Mutating a nanobody against a bacterial peptidase M15A domain

The surface this nanobody covers is a loop running into a helix with exposed hydrophobic side chains, flanked by more polar loops. It belongs to a bacterial peptidase M15A C-terminal domain-containing protein.

Target: MITLTEYYMGRDREFPEEFEGANVEHNAKFLLHQVNGLLKSLNIDNVEVRSGWRPRVINEKVGGSSRSYHIVGRAIDIADPLGGLGIILSQNPEKLRAHQLWLEDPQKTKTWVHLDNGIRKDRESRIFLP

Starting nanobody: QVQLVESGGGLVQPGGSLRLSCAASGFTISSNIVGWFRQDPGKEREFVAALNGIIGRTAYADSVKGRFTISRDNAKNTLYLQMNNPKPEDTAVYYCARIGFYSTLSTLGEVDYWGQGTQVTVSS

Backbone model:
């Protein structure tokens, strides 16, 4: 189960004004409810957060889009060094849909999976291309 | 019904080579994540190498990168560990394992089946 502390990665204390201004706590609580629900439905207990909330300066340093859902607490990257999590998530689009989550194409992310609760035109796969 | 049977262990000189085999039954390597672990007496098992049989991706512990190579033969349903340039610190019992799809390299609790192990001894 992913905690808010794991998701914030200490950045809430480092950038407190941006944390409040972007409503990160509200968005993150909702996102983690969806992500932890998905993980439980797949019997997945132990994951490693690769990236959680990204204040704009952090997002820029890692080459993220200026419109990234990470900036507003609506996206998470989970480590996937062997590619197994990407396979399982891609094979369960009904569970992605049930938890209102989108998966970035694992062929593009490769060693992590990106999940977000952004608004997009619906697709059966629940997979998007950046 | 799931079985993993290691073979090929033995004595090897430093700088030599040795190839371990793991015959799998009850599942197919091409549809699973499998790997090699090793254990010194009195210590916990440690990760050596893993292979995702679906996509072919491999991962290695830092201590063996560049020296050991994990591979498979799907027709024989067999996993291999090629051990080149072994060192005395590579002496251990080596175990073949089936690993859960969402395992991190630090999550040993995700192994659901272990082999019986094969001893590798690297002489000094």
């Amino acid at each position: 189960m992913i905690t808010l502390t794991e998701y914030y990665m200490g950045r809430d204390r480092e950038f407190p004004e941006e944390f409040e201004g972007a409503n990160v706590e509200h968005n993150a609580k909702f996102l983690l409810h969806q992500v932890n629900g998905l993980l439980k439905s797949l019997n997945i207990d132990n994951v490693e957060v690769r990236s959680g909330w990204r204040p704009r300066v952090i997002n820029e340093k890692v080459g993220g889009s200026s419109r990234s859902y990470h900036i507003v607490g609506r996206a998470i990257d989970i480590a996937d060094p062997l590619g197994g999590l990407g396979i399982i998530l891609s094979q369960n689009p009904e569970k992605l849909r049930a938890h209102q989550l989108w998966l970035e194409d694992p062929q593009k992310t490769k060693t992590w999976v990106h999940l977000d609760n952004g608004i997009r035109k619906d697709r059966e796969s629940r997979i998007f291309l950046p | 019904q799931v079985q993993l049977v290691e073979s090929g262990g033995g004595l090897v000189q430093p700088g030599g080579s040795l190839r371990l085999s793991c015959a799998a039954s009850g599942f197919t390597i091409s549809s699973n994540i499998v790997g090699w672990f090793r254990q010194d007496p009195g210590k916990e098992r440690e990760f050596v190498a893993a292979l995702n049989g679906i996509i072919g991706r491999t991962a290695y512990a830092d201590s063996v990168k560049g020296r050991f190579t994990i591979s498979r033969d799907n027709a024989k349903n067999t996993l291999y560990l090629q051990m080149n340039n072994p060192k005395p610190e590579d002496t251990a019992v080596y175990y073949c394992a089936r690993i859960g799809f969402y395992s991190t390299l630090s999550t040993l609790g995700e192994v659901d089946y272990w082999g019986q192990g094969t001893q590798v001894t690297v002489s000094s």

All structures and outcomes here come from computation, and none has been measured in the lab. Numbering runs sequentially along each chain, with no antibody scheme. Residues are the nanobody's unless labelled as the target's. Each design is built on, and compared with, the best design so far.

1. The mutation p.Ala50Tyr enlarges a small CDR2 residue that rests against target Leu82. It is predicted to be severely damaging. No reliable binding mode emerges, probably because a ring cannot fit where a methyl group sat.

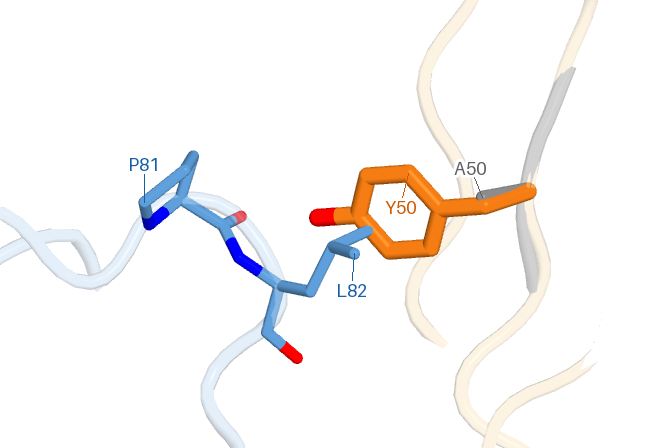
Overlay of p.Ala50Tyr on the earlier pose, with the old side chain gray, the new one orange, and target Pro81 and Leu82 blue. The close-ups each come from a single predicted structure, whose polar contacts are dashed; the text counts only contacts that most of the models share.

2. In CDR2, p.Arg57Gly removes a side chain that hydrogen-bonds to the backbone of target Asp80 and Lys110 and lies against target Leu82 and Lys110. The predicted damage is large. The complex cannot be modelled with confidence, suggesting that arginine anchors this edge.

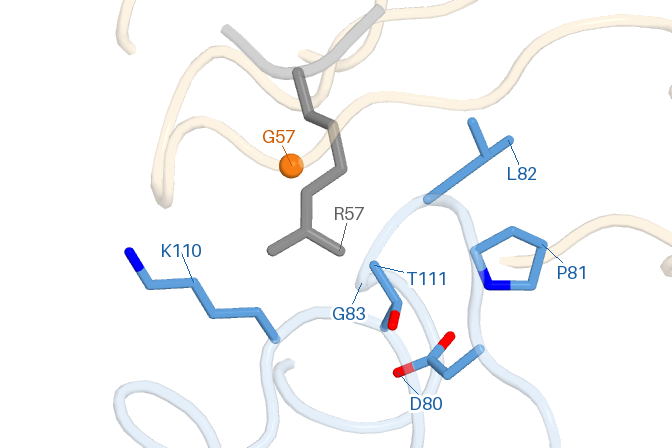
The p.Arg57Gly site beside target Asp80, Leu82 and Lys110.

3. This design combines p.Ile33Phe, p.Asn52Asp, p.Arg57Tyr and p.Leu105Ile. Ile33 in CDR1 and Arg57 touch target Leu82, Asn52 hydrogen-bonds to its backbone, and Leu105 grazes target Pro81. The set is predicted to be very damaging, leaving no dependable pose. Aromatic rings may crowd the target leucine, and aspartate lacks asparagine's hydrogen-bond donor.

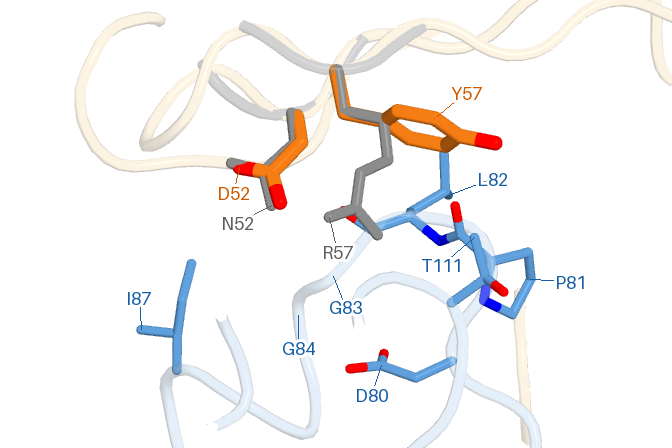
Overlay of p.Arg57Tyr and p.Asn52Asp on the earlier pose, near target Asp80 and Leu82.

4. Next come p.Asn52Val, p.Arg57Pro, p.Tyr102Trp and p.Ser103Leu. Asn52 and Arg57 bond to the target backbone, while in CDR3 Tyr102 meets target Ile44 and Ser103 brushes target Leu82. Together they are predicted to be highly damaging. Placement becomes uncertain, plausibly because valine and proline side chains cannot form hydrogen bonds.

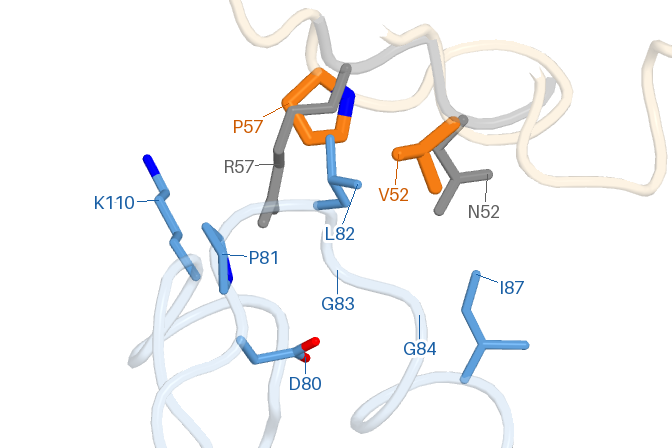
Overlay of p.Arg57Pro and p.Asn52Val on the earlier pose, near target Leu82 and Lys110.

5. Here p.Ala50Arg, p.Asn52Asp and p.Ile55Thr alter residues around target Leu82, and p.Glu110Leu replaces one that skims target Asn46. Severe damage is predicted, with no trustworthy complex. Burying charges beside a leucine could be costly, though no mutation is isolated.

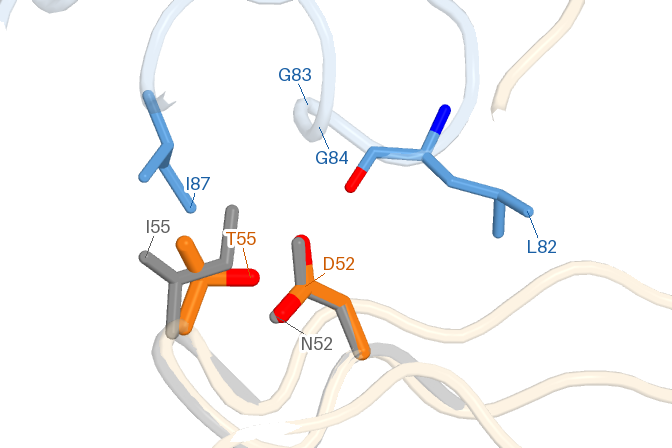
Overlay of p.Asn52Asp and p.Ile55Thr on the earlier pose, near target Leu82 and Ile87.

6. With p.Arg57Lys, the residue bonding to the backbone of target Asp80 and Lys110 stays positive. The swap is predicted to be damaging. Lysine still touches target Leu82 but bonds to the backbone of target Pro81 instead. Charge alone apparently cannot replace the reach and geometry of arginine's guanidinium group.

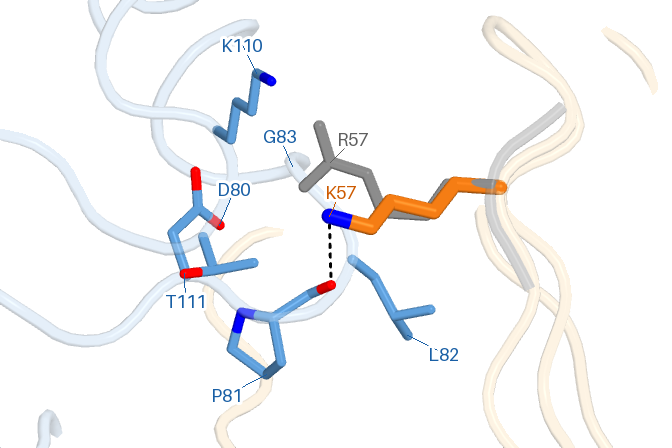
The p.Arg57Lys site with target Asp80, Pro81, Leu82 and Lys110.

7. The mutations p.Ile33Lys, p.Arg57Leu, p.Ser103Ala and p.Thr107Pro arrive together. Ile33, Arg57 and, faintly, Ser103 contact target Leu82, while Thr107 just reaches target Asn46. This is predicted to be strongly damaging. No clear pose remains; losing arginine and placing lysine at a hydrophobic contact are both plausible causes.

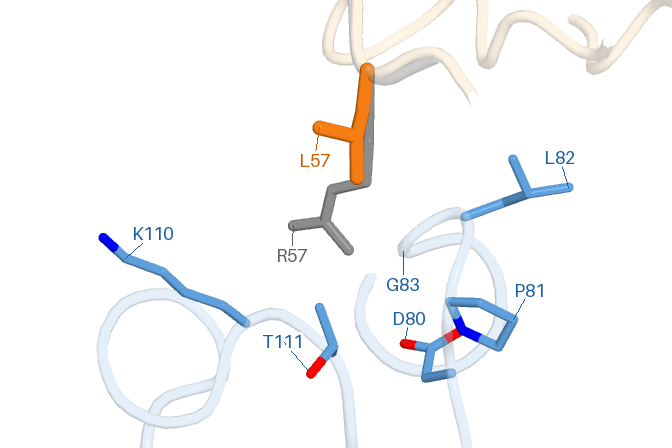
Overlay of p.Arg57Leu on the earlier pose, near target Asp80, Leu82 and Lys110.

8. This design carries p.Asn52Arg, p.Ile55Leu, p.Ala59Ser and p.Tyr102Ser. Asn52 bonds to target Leu82, which Ile55 and Ala59 graze, and Tyr102 covers target Ile44. The combination is predicted to be very damaging, and its orientation is unresolved. Arginine may be too long for its site, and serine too small to replace a ring.

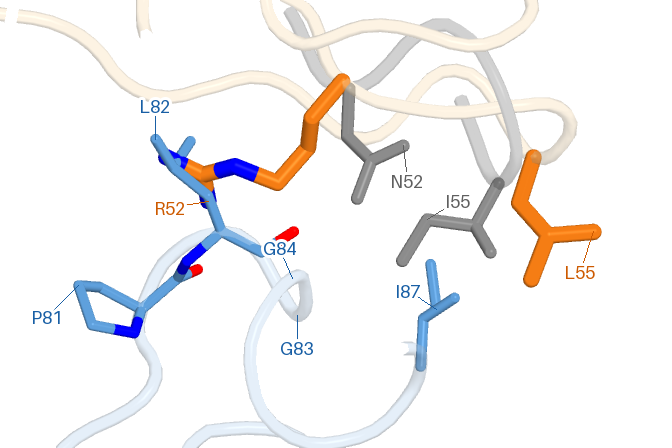
Overlay of p.Asn52Arg and p.Ile55Leu on the earlier pose, near target Leu82 and Ile87.

9. Now p.Asn32Tyr, p.Ile54Arg, p.Leu105Gly and p.Glu110Asp are combined. Asn32 has no stable partner, Ile54 leans on target Ile87, and Leu105 and Glu110 lightly touch target Pro81 and Asn46, respectively. The set is predicted to be damaging. Without a reliable pose, contacts cannot say which mutation is responsible.

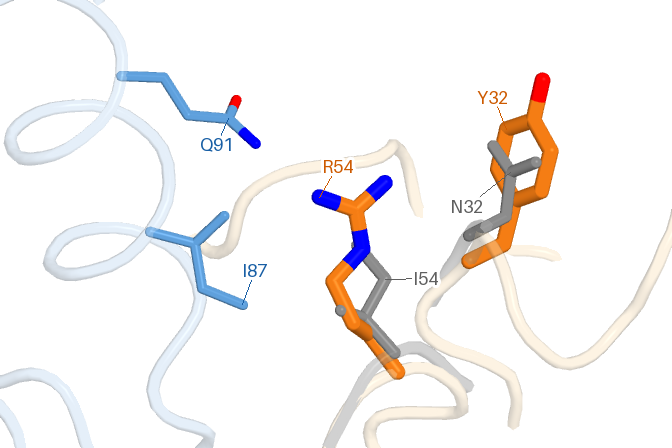
The p.Ile54Arg and p.Asn32Tyr sites with target Ile87 and Gln91.

10. Within CDR3, the mutations are p.Ile99Leu, p.Thr104Ser, p.Glu110Asp and p.Asp112Glu. Thr104 brushes target Glu48 and Glu110 target Asn46; the others make no lasting contact. The group is predicted to be advantageous, and all four are carried forward. Ser104 grazes target Glu48 and Pro81, while the rest have no steady partner, so contacts do not explain the gain.

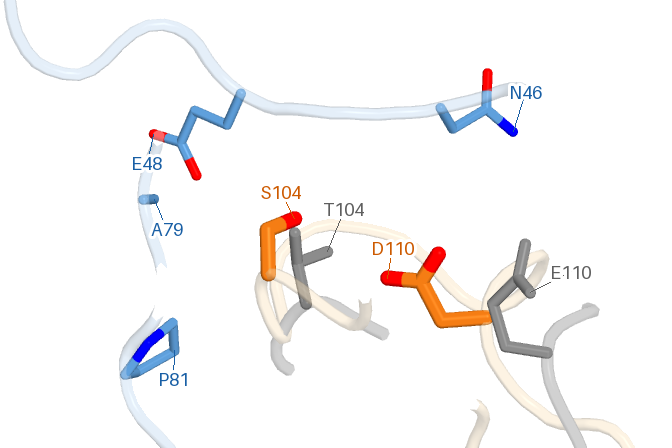
The p.Thr104Ser and p.Glu110Asp sites with target Asn46, Glu48 and Pro81.

11. The mutation p.Gly100Ala adds a methyl group to a CDR3 residue with no persistent target contact. It is predicted to be strongly advantageous and joins the best design so far. Ala100 makes no steady contact either, but Phe101 gains target Ile87, Tyr102 gains target Ile88 and Thr107 settles against target Asn46, while Ile54 leaves target Ile87. Alanine restricts backbone freedom, which may hold CDR3 in a better-fitting shape.

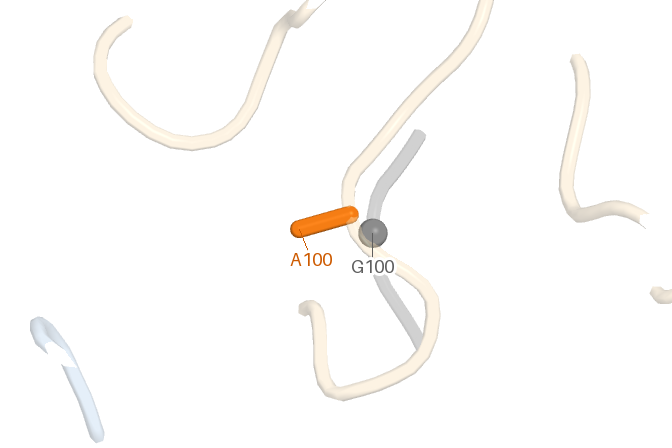
The p.Gly100Ala site, with no target residue close enough to draw.

12. In CDR2, p.Ile54Arg replaces an isoleucine that now lacks a stable target contact. This is predicted to be advantageous and is kept. Arg54 and Ile55 both lie against target Ile87, and Asp110 hydrogen-bonds to target Asn46. Arginine's long stem may reach the helix while its charge stays solvated. The same mutation was part of damaging design 9, where its companions or the different CDR3 may have masked its value.

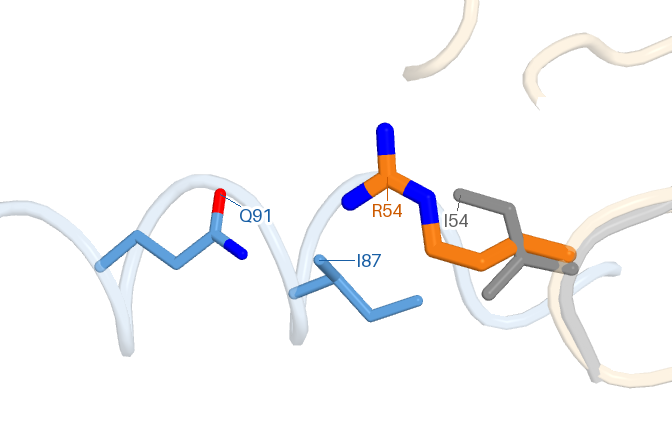
The p.Ile54Arg site with target Ile87 and Gln91.

13. This design has p.Leu51Phe, p.Phe101Ile, p.Ser104Arg and p.Asp110Ser. Phe101 covers target Gly84, Ile87 and Ile88, Asp110 bonds to target Asn46, Leu51 grazes target Leu82, and Ser104 skims the surface around target Glu48. The result is predicted to be severely damaging. Ile101 keeps the helix contacts and Arg104 lies along target Asn46 to Glu48, but Ser110 makes no bond, Ile55 loses target Ile87 and Ser106 loses target Glu48. Tyr102 shifts its hydrogen bond from the backbone of target Asp45 to that of target Asn43, suggesting a displaced CDR3.

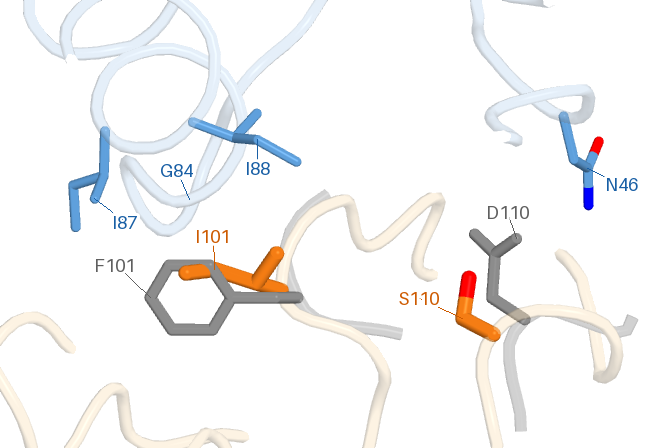
The p.Phe101Ile and p.Asp110Ser sites with target Asn46, Gly84, Ile87 and Ile88.

14. With p.Arg57Ile, a branched hydrocarbon replaces the residue touching target Leu82 and bonding to the backbone of target Lys110. Large damage is predicted. Isoleucine touches both but cannot make the bond, and Tyr102 loses its hold on target Asp45 and Leu85. Hydrophobic contact alone seems insufficient here.

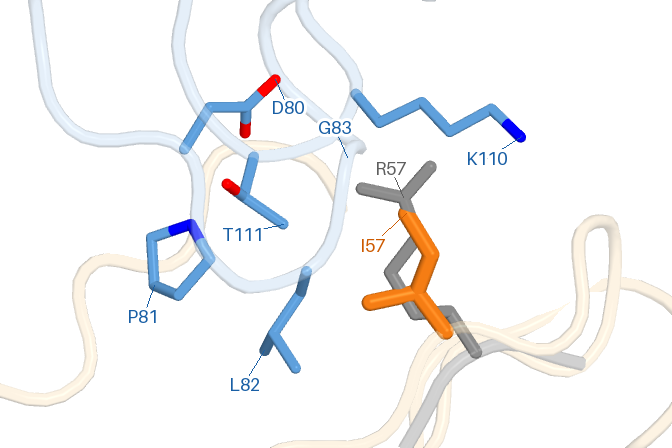
The p.Arg57Ile site with target Leu82 and Lys110.

15. The mutation p.Phe101His changes the ring lying over target Gly84, Ile87 and Ile88. It is predicted to be highly damaging. Histidine only skims the helix, and Tyr102 loses target Ile88. A smaller, polar ring probably suits this greasy patch poorly.

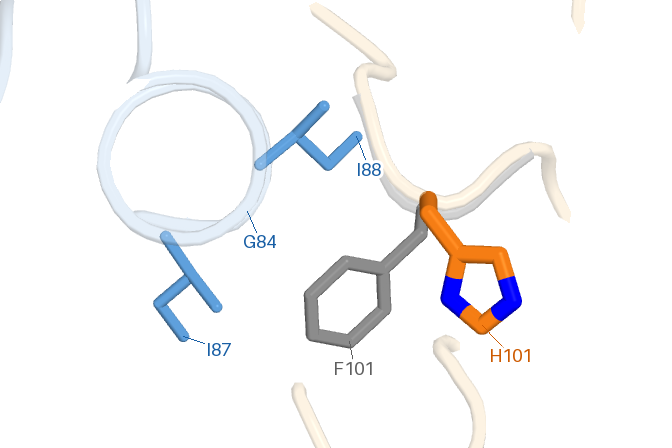
The p.Phe101His site with target Gly84, Ile87 and Ile88.

16. Here the mutations are p.Asn52Leu, p.Arg54Met, p.Ala59Val and p.Leu105Ile. Asn52 bonds to target Leu82, Ala59 grazes it, Arg54 meets target Ile87, and Leu105 rests on target Pro81 and Leu82. They are predicted to be very damaging, with no convincing pose. Losing the asparagine's bond or crowding the target loop with branched side chains could be responsible.

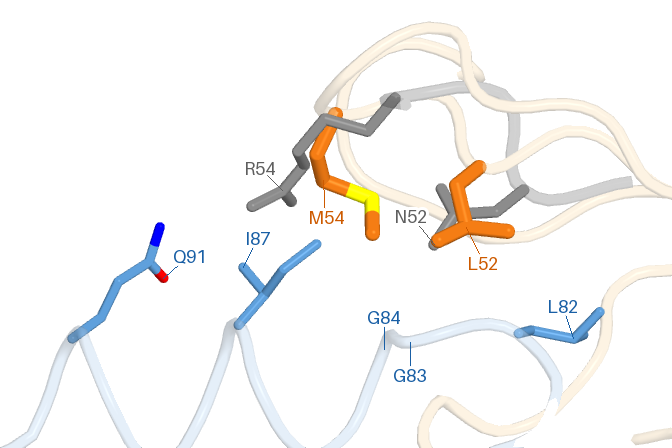
The p.Asn52Leu and p.Arg54Met sites with target Leu82 and Ile87.

17. This design pairs p.Asn52Phe, p.Arg57Met and p.Leu105Ile, all at contacts with target Leu82, with p.Asp110Ser at the bond to target Asn46. It is predicted to be severely damaging. The nanobody cannot be placed reliably, perhaps because the hydrogen-bonding groups of Asn52, Arg57 and Asp110 go at once.

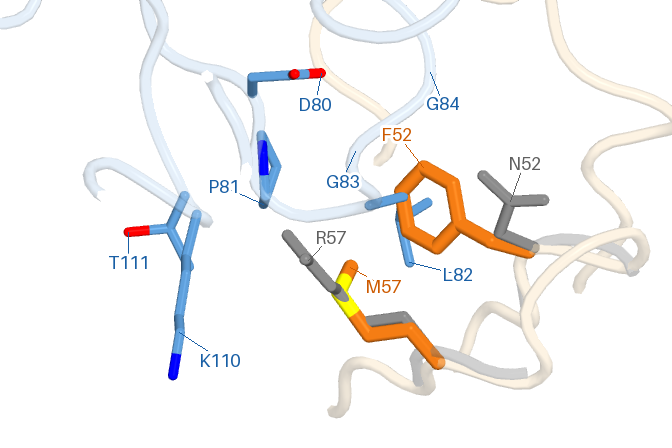
Overlay of p.Arg57Met and p.Asn52Phe on the earlier pose, near target Leu82 and Lys110.

The best overall is design 12, predicted to be far better than the start. It carries p.Ile54Arg, p.Ile99Leu, p.Gly100Ala, p.Thr104Ser, p.Glu110Asp and p.Asp112Glu, and its interface is modelled with confidence.

Final nanobody: QVQLVESGGGLVQPGGSLRLSCAASGFTISSNIVGWFRQDPGKEREFVAALNGRIGRTAYADSVKGRFTISRDNAKNTLYLQMNNPKPEDTAVYYCARLAFYSSLSTLGDVEYWGQGTQVTVSS

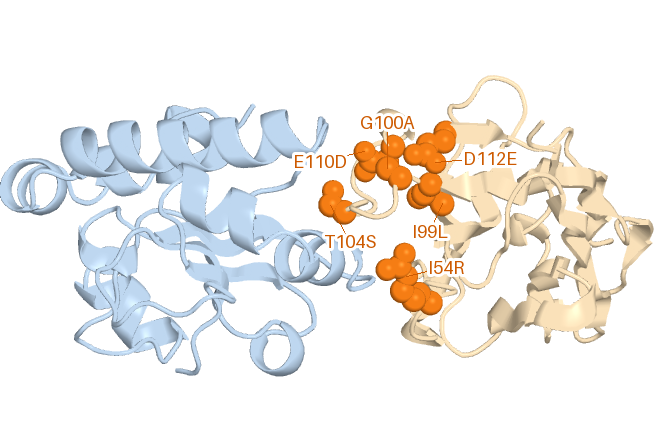
The final complex, with the target pale blue, the nanobody pale orange and the mutated side chains as orange spheres.

The predictions favor a binder that encloses target Leu82 with aliphatic side chains (Ile33, Leu105 and a small Ala50) and hydrogen-bonds to the nearby target backbone through Asn52 and Arg57. The case for arginine is firmest, since glycine, lysine and isoleucine each fall short as single mutations. Asn52 changes only alongside other residues, so its importance is less certain.

On the helix, target Ile87 and Ile88 favor hydrophobic cover from Phe101, Tyr102, Ile55 and probably the stem of Arg54, with alanine preferred over glycine at nanobody position 100. Tyr102 also bridges to target Ile44 and the backbone of target Asp45. Small polar residues, Ser106, Thr107 and Asp110, meet the rim at target Asn46 and Glu48.

The predictions argue against bulk at nanobody position 50, a polar ring at 101 and giving up the hydrogen bonds from CDR2 to the target backbone. The predicted gains come from adjusting residues with little or no direct contact while leaving the core in place.